The surface this binder covers, on a LysR family transcriptional regulator from an unclassified Pseudomonas, runs along an arginine-rich helix, through a loop and across a strand carrying both acidic and basic side chains, to the start of another helix. The binder is an antibody Fv.

Target sequence: MSLSNLAALRFFNVAAQTQSFVKAAQLLNVTHGAVSRQVRLLEQSLGLELFERRNRAIFLNAAGHTLYQATAPLFEQLHRTIDQLKQHVQDGVRVVS

Starting design: VH: DVQLQESGPSLVKPSQTLSLTCSVTGDSITRGYWSWIRKFPGNRLEYMGYVNYGGSTYYNPSLKSRISITRDTSKNQYYLDLNSVTTEDTATYYCANGLFNYWGQGTLVTVSA VL: DIVLTQSPATLSVTPGNSVSLSCRASQSDDDIVHWYQQKSHESPRLLIKATDTRDSGIPSRFSGSGSGTDFTLSINSVETEDFGMYFCQQSDDDPKTFGGGTKLEIK

This is the structural model for those sequences.
Amino acid sequence: MSLSNLAALRFFNVAAQTQSFVKAAQLLNVTHGAVSRQVRLLEQSLGLELFERRNRAIFLNAAGHTLYQATAPLFEQLHRTIDQLKQHVQDGVRVVS
Amino acid sequence: DVQLQESGPSLVKPSQTLSLTCSVTGDSITRGYWSWIRKFPGNRLEYMGYVNYGGSTYYNPSLKSRISITRDTSKNQYYLDLNSVTTEDTATYYCANGLFNYWGQGTLVTVSA
Amino acid sequence: DIVLTQSPATLSVTPGNSVSLSCRASQSDDDIVHWYQQKSHESPRLLIKATDTRDSGIPSRFSGSGSGTDFTLSINSVETEDFGMYFCQQSDDDPKTFGGGTKLEIK
């Protein structure tokens, strides 16, 4: 529930979407090690691994799937809200109804 | 408080199967990952494999088909079987959780004629 | 397999002095390492997780750093209780692997 856990949840969400720490790092504009670090720290704080690592690939496990299903809609809603705010500011248009 | 404890024989003859038990308290083996690691004379550590929350396993390829990791969820125990042992399998055997922040005390197994 | 090479194999130090232990990974893909302490007749104890983060209850004289293939465990002002074996470990590519260890001993 801390702010540090929120940042790690964002990194986890992108890693879960891509099932690749490399692709997640690219999307987040950070290093692969930064994603790995944040995911491991989240796992340690929960006491549960969230991924399986097989043949140099990652896959969500049962705990990871549960966490992703709970958190992904929240980040999606947050993104939509931020995008809406940016669009209204950039357009400079006020709609009074 | 998660605790792990290894048990089994301390002496095994060459060509036999080494069989160990890890007893887990303070957590359920139906959650997370449960591993076996061994430490050879000379302090080299080798990750052997795991059994996970659903009973699926992973084995280090270095052990080929000699290794089997099983579990009994009603006893909250998981097991190591290592077949066809040689003197090179003499080591201290540890059980540990998947995050390696809880380890058993270790049990020395000597393979000797 | 990722090979983790630790150096030196043995490090002799007078209590109160500071030391650095090295871990080098065979592949340079910005992985992370974890550090464990093992004293005589004890099981390994997690010290540093994810390269630079101390585990709960670990004294602040222990710190970790590194990136790429080069990782370091630093111990400021070594205490007599710190003597023993130190291992680095990676879980980012299966099989999980450990370094060969550094023995920290009294000078």

Binder residues are marked HC or LC, for heavy or light chain, and numbered sequentially along each chain; unmarked residues are the target's. Every structure and binding outcome here is computed, and none has been measured.

At the start, the light chain lies along the helix from His32 to Gln44 and reaches Arg56, while the heavy chain covers Glu43 to Glu52, along with Asn61 and Ala62. Each candidate is made from the running best and compared with it.

The first candidate puts tyrosine in place of LC Asp94, a CDR-L3 residue that only grazes Arg53 and Arg54. The predicted outcome is a large loss of binding. No reliable pose emerges, so there are no new contacts to read. The aspartate may complement those arginines at a distance, or help shape its own loop.

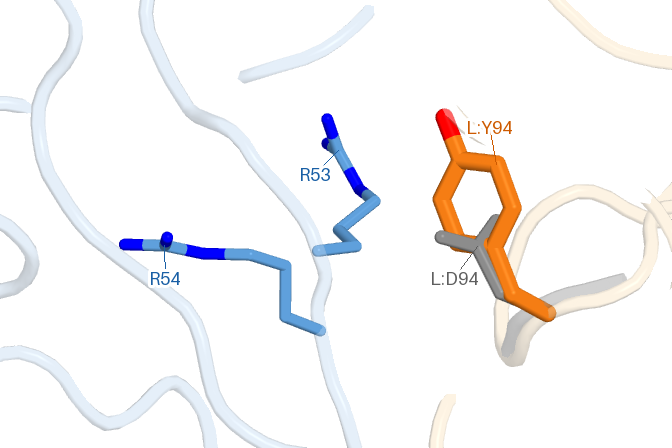
Tyrosine (orange) in place of LC Asp94 (gray), overlaid on the earlier pose beside target Arg53 and Arg54 (blue). Here and below, any dashes link polar atoms that lie close in one sampled model; some don't hold up in repeat predictions, and the text doesn't count them.

Next comes glutamate in place of LC Asp93, which lies against Arg56 and forms a salt bridge with it. Predicted affinity falls far below that of the running best, and again the complex cannot be placed with confidence. Since the charge is unchanged, the length of the side chain probably matters.

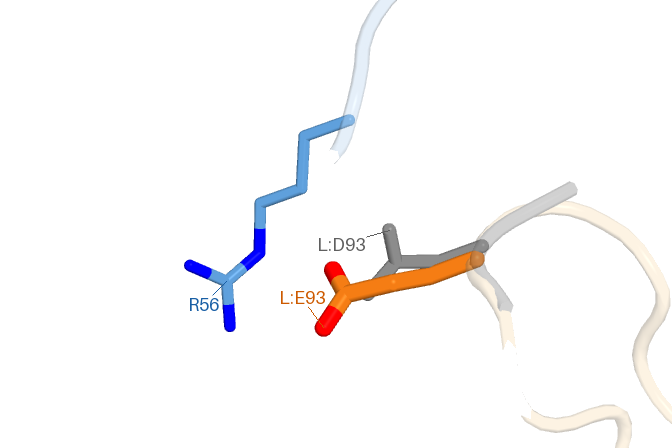
Glutamate in place of LC Asp93, overlaid on the earlier pose beside target Arg56.

Two substitutions come together: glutamine in place of LC His34, which rests against Arg40, and alanine in place of LC Lys49, a framework residue touching Leu41 and Gln44. Modelled binding moves upward, and both are carried forward. The glutamine still meets Arg40 and the alanine keeps Gln44, while HC Leu99 trades its Gln44 contact for a backbone hydrogen bond to Arg40. Removing a long, positive side chain beside a basic helix plausibly helps, though neither substitution can be credited alone.

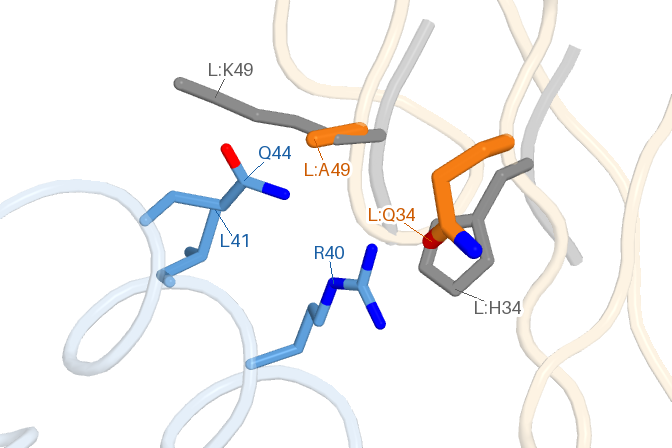
Glutamine in place of LC His34 and alanine in place of LC Lys49, with target Arg40, Leu41 and Gln44.

In CDR-L3, tyrosine goes in place of LC Asp92, which scarcely reaches Arg53. All told, this candidate is predicted to bind more strongly, and it becomes the running best. The tyrosine also only brushes Arg53, but LC Asp31 gains a hydrogen bond to Ser36. The benefit may be indirect, with the ring helping to seat the neighbouring CDR-L1.

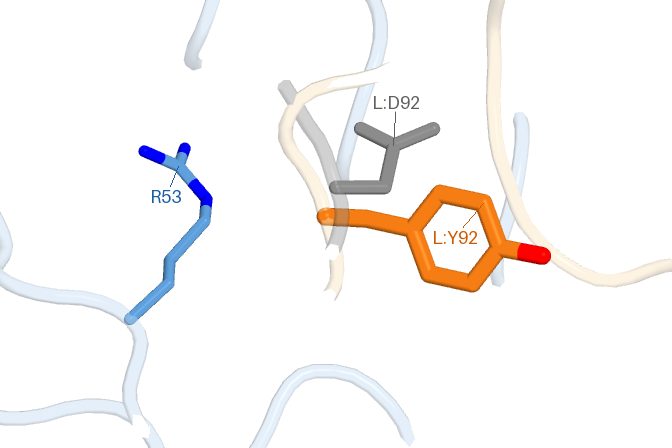
Tyrosine in place of LC Asp92, with target Arg53.

The following candidate has phenylalanine in place of LC Ile32, which nestles among Ser36, Arg37 and Arg40, and leucine in place of LC Ala49, which touches Gln44. The pair is computed to be strongly affinity-reducing, and it yields no trustworthy pose. Both add bulk against the helix, so crowding is likely, but either could be responsible.

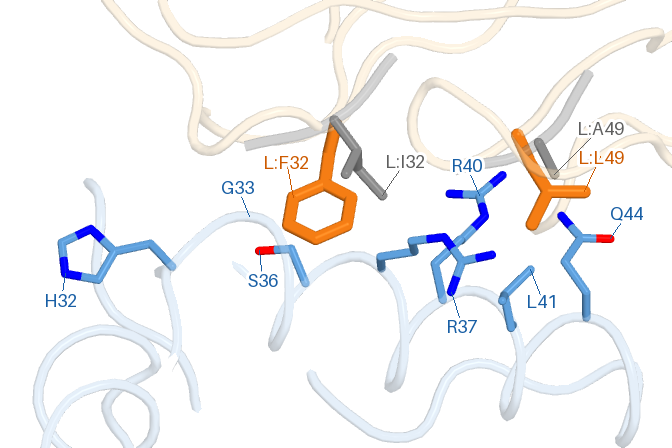
Phenylalanine in place of LC Ile32 and leucine in place of LC Ala49, overlaid on the earlier pose near target Ser36, Arg37, Arg40 and Gln44.

Tryptophan is then tried in place of LC Tyr92, whose contact with Arg53 is marginal. Binding is expected to be about on par with the running best, so the tyrosine stays. The tryptophan makes a backbone hydrogen bond to Arg53 without evident benefit, and the position seems to accept either ring.

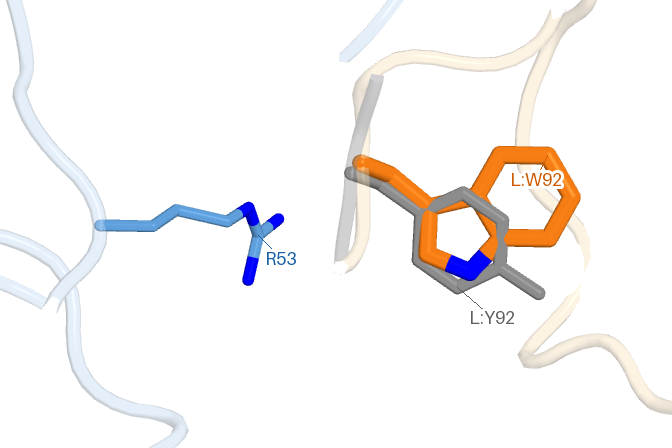
Tryptophan in place of LC Tyr92, with target Arg53.

In CDR-H2, tryptophan goes in place of HC Tyr53, which lies on Asn61 and Ala62 and hydrogen bonds to the Ala62 backbone. The result is a large loss of predicted binding. The indole covers the same two residues, but the hydrogen bond is gone, suggesting that the tyrosine hydroxyl supplies something aromatic surface alone cannot.

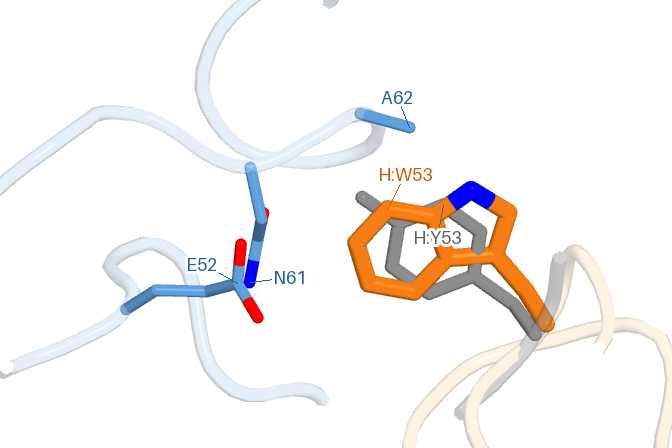
Tryptophan in place of HC Tyr53, with target Glu52, Asn61 and Ala62.

Another candidate puts tryptophan in place of LC Gln27, a CDR-L1 residue hydrogen bonded to Arg56. Computed affinity rises, making this the running best. The tryptophan has no lasting contact with the target, while LC Asp30 gains a hydrogen bond to Thr31. The ring's own contacts do not explain the gain; it may favor a better-fitting loop conformation.

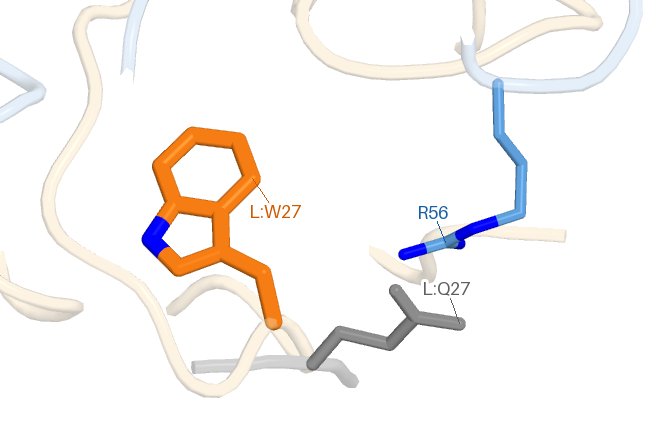
Tryptophan in place of LC Gln27, with target Arg56.

In CDR-L2, tryptophan goes in place of LC Asp52, the salt-bridge partner of Arg37. Modelled binding moves sharply downward. The ring leans on Arg37, and CDR-L1 picks up contacts with His32 and Arg56, but these apparently cannot replace the lost charge pair.

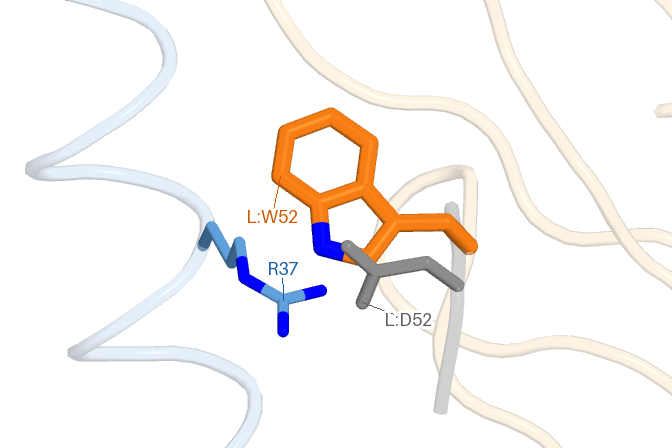
Tryptophan in place of LC Asp52, with target Arg37.

Next is isoleucine in place of LC Asp31, which now hydrogen bonds to both His32 and Ser36. On balance, this candidate is predicted to bind more weakly. The isoleucine finds no stable partner, and across the interface HC Tyr50 loses its hydrogen bond to Glu52. A hydrocarbon side chain cannot accept hydrogen bonds, which probably makes it a poor match for this polar spot.

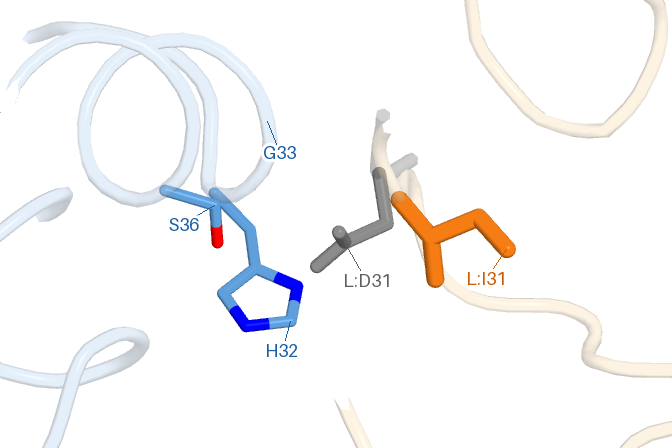
Isoleucine in place of LC Asp31, with target His32, Gly33 and Ser36.

Asparagine in place of that same LC Asp31 is then paired with glutamate in place of LC Gln34, which rests on Arg40. The prediction marks the pair as strongly affinity-reducing. The glutamate does form a salt bridge with Arg40, and HC Leu99 and HC Asn101 gain contacts with Gln44. However, the new asparagine holds neither His32 nor Ser36, and LC Asp30 loses its bonds to Thr31 and Gly33. Loosening CDR-L1 seems to outweigh the new charge pair, although the two effects cannot be separated.

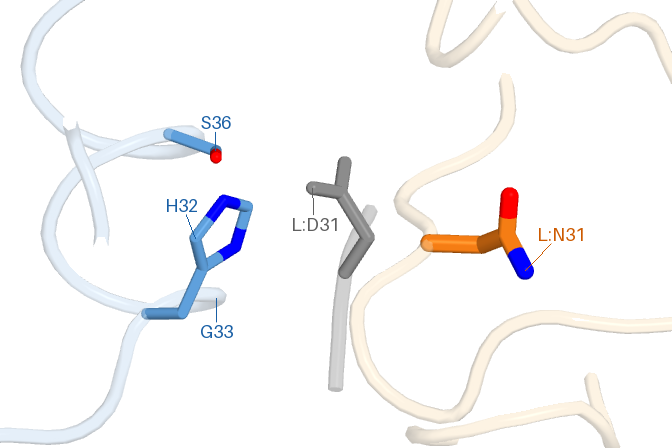
Asparagine in place of LC Asp31, with target His32, Gly33 and Ser36.

Valine goes in place of LC Ala50, whose methyl group sits among Arg37, Arg40 and Leu41. This candidate is expected to bind far more weakly than the running best. Valine keeps those neighbours and adds a backbone hydrogen bond to Arg37, but HC Leu99 lets go of Arg40 and Glu43, and HC Tyr50 of Glu52. The branched side chain may act as a wedge, shifting the target against the heavy chain.

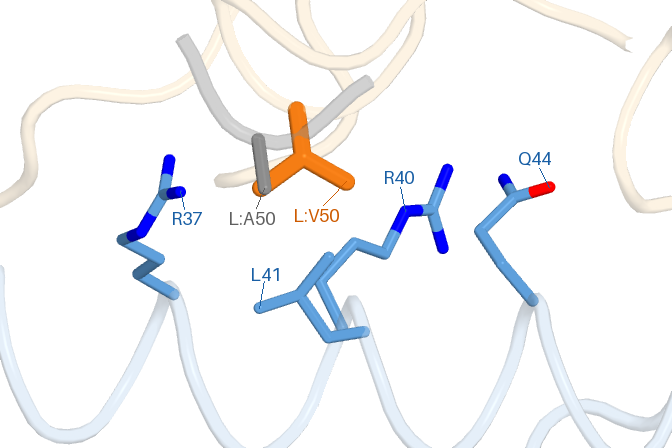
Valine in place of LC Ala50, with target Arg37, Arg40, Leu41 and Gln44.

A heavy-chain candidate combines lysine in place of HC Tyr53, the partner of Asn61 and Ala62, with isoleucine in place of HC Leu99. That CDR-H3 leucine touches Glu43, Gly47, Leu48 and Glu49 and makes backbone hydrogen bonds to Arg40 and Glu49. The computed outcome is a large loss of binding. The lysine hardly reaches Ala62, and the isoleucine meets only Gln44 and Gly47, without the backbone bonds. Losing the ring and branching close to the backbone could each contribute.

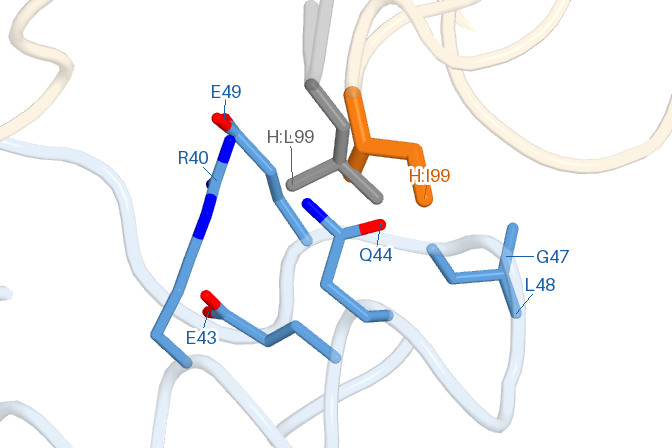
Isoleucine in place of HC Leu99, with target Arg40, Glu43, Gln44, Gly47, Leu48 and Glu49.

Serine in place of LC Asp52, which pairs with Arg37, comes with isoleucine in place of LC Ser91, which skims Arg40 and Arg53. Predicted affinity drops far below that of the running best. The isoleucine settles against Arg40, and LC Gln34 switches to hydrogen bonding with that arginine, but the serine only grazes Arg37 and heavy-chain bonds to Glu49 and Glu52 disappear. The missing salt bridge is again a suspect, though the added bulk may share the blame.

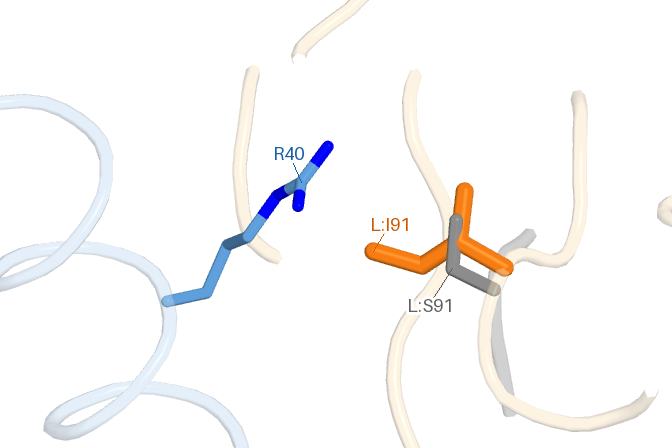
Isoleucine in place of LC Ser91, with target Arg40.

Phenylalanine is tried in place of LC Asp31, the partner of His32 and Ser36. The direction of modelled binding is downward. The ring merely brushes Gly33. LC Asp30 lies against Thr31 and Gly33 but loses its backbone bond to the latter, while LC Tyr92 gains a hydrogen bond to His32. As with isoleucine, giving up the aspartate's hydrogen bonds is the likely cost.

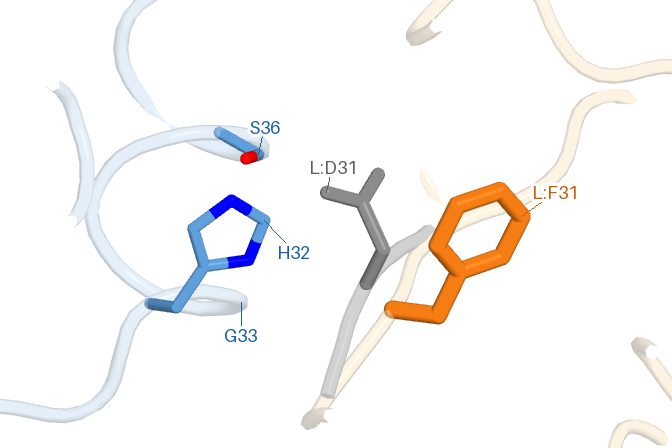
Phenylalanine in place of LC Asp31, with target His32, Gly33 and Ser36.

Asparagine goes in place of LC Gln34, shortening the side chain that meets Arg40. Overall, this candidate is predicted to bind much more weakly. The asparagine makes no persistent target contact, and CDR-L1 loses hydrogen bonds to Thr31, Gly33 and Ser36. Glutamine's reach may help keep the whole loop seated.

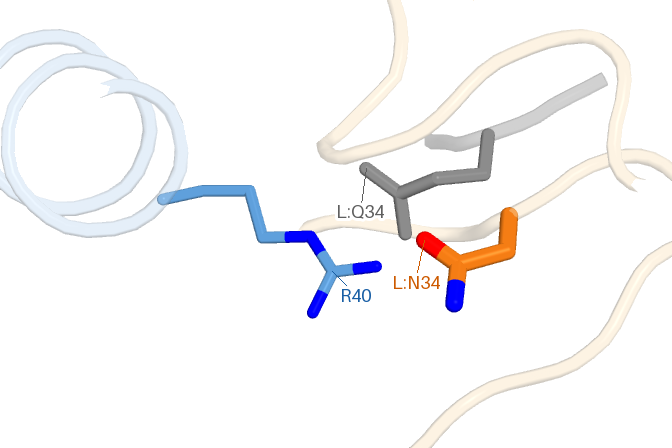
Asparagine in place of LC Gln34, with target Arg40.

The best design overall is therefore the eighth candidate, with tryptophan in place of LC Gln27, glutamine in place of LC His34, alanine in place of LC Lys49 and tyrosine in place of LC Asp92. It is predicted to bind far better than the start, through a confidently modelled interface in which LC Tyr92 rests on His32.

Final design: VH: DVQLQESGPSLVKPSQTLSLTCSVTGDSITRGYWSWIRKFPGNRLEYMGYVNYGGSTYYNPSLKSRISITRDTSKNQYYLDLNSVTTEDTATYYCANGLFNYWGQGTLVTVSA VL: DIVLTQSPATLSVTPGNSVSLSCRASWSDDDIVQWYQQKSHESPRLLIAATDTRDSGIPSRFSGSGSGTDFTLSINSVETEDFGMYFCQQSYDDPKTFGGGTKLEIK

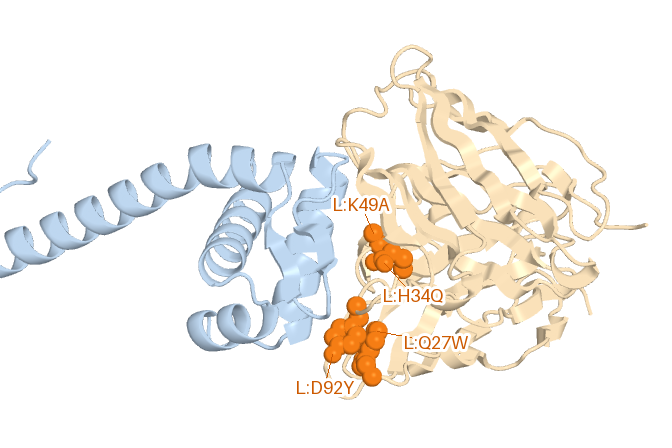
The whole final complex, with the target pale blue, the binder pale orange and side chains that differ from the start as orange spheres.

Against this target, the predictions favor well-placed aspartates on the light chain: LC Asp52 for Arg37, LC Asp31 for His32 and Ser36, and LC Asp30 where the helix begins. They also favor keeping LC Asp93 and LC Asp94, although neither is among the final design's main contacts. Along the helix face, the preferred set is LC Ile32, a neutral LC Gln34 long enough to reach Arg40, small LC Ala49 and LC Ala50, and LC Thr53 against Leu41.

On the heavy chain, the models favor HC Leu99 against the loop from Gly47 to Glu49, and HC Tyr53, with both ring and hydroxyl, at Asn61 and Ala62. HC Tyr33, HC Tyr50 and HC Asn52 surround Glu52 with hydrogen bonds, though none was varied.

New aromatic rings are favored at LC positions 27 and 92, where direct contact is light. The changes to avoid, by these predictions, are adding bulk against the helix, trading a hydrogen bond or salt bridge there for hydrophobic contact, and assuming that one methylene more or less is harmless.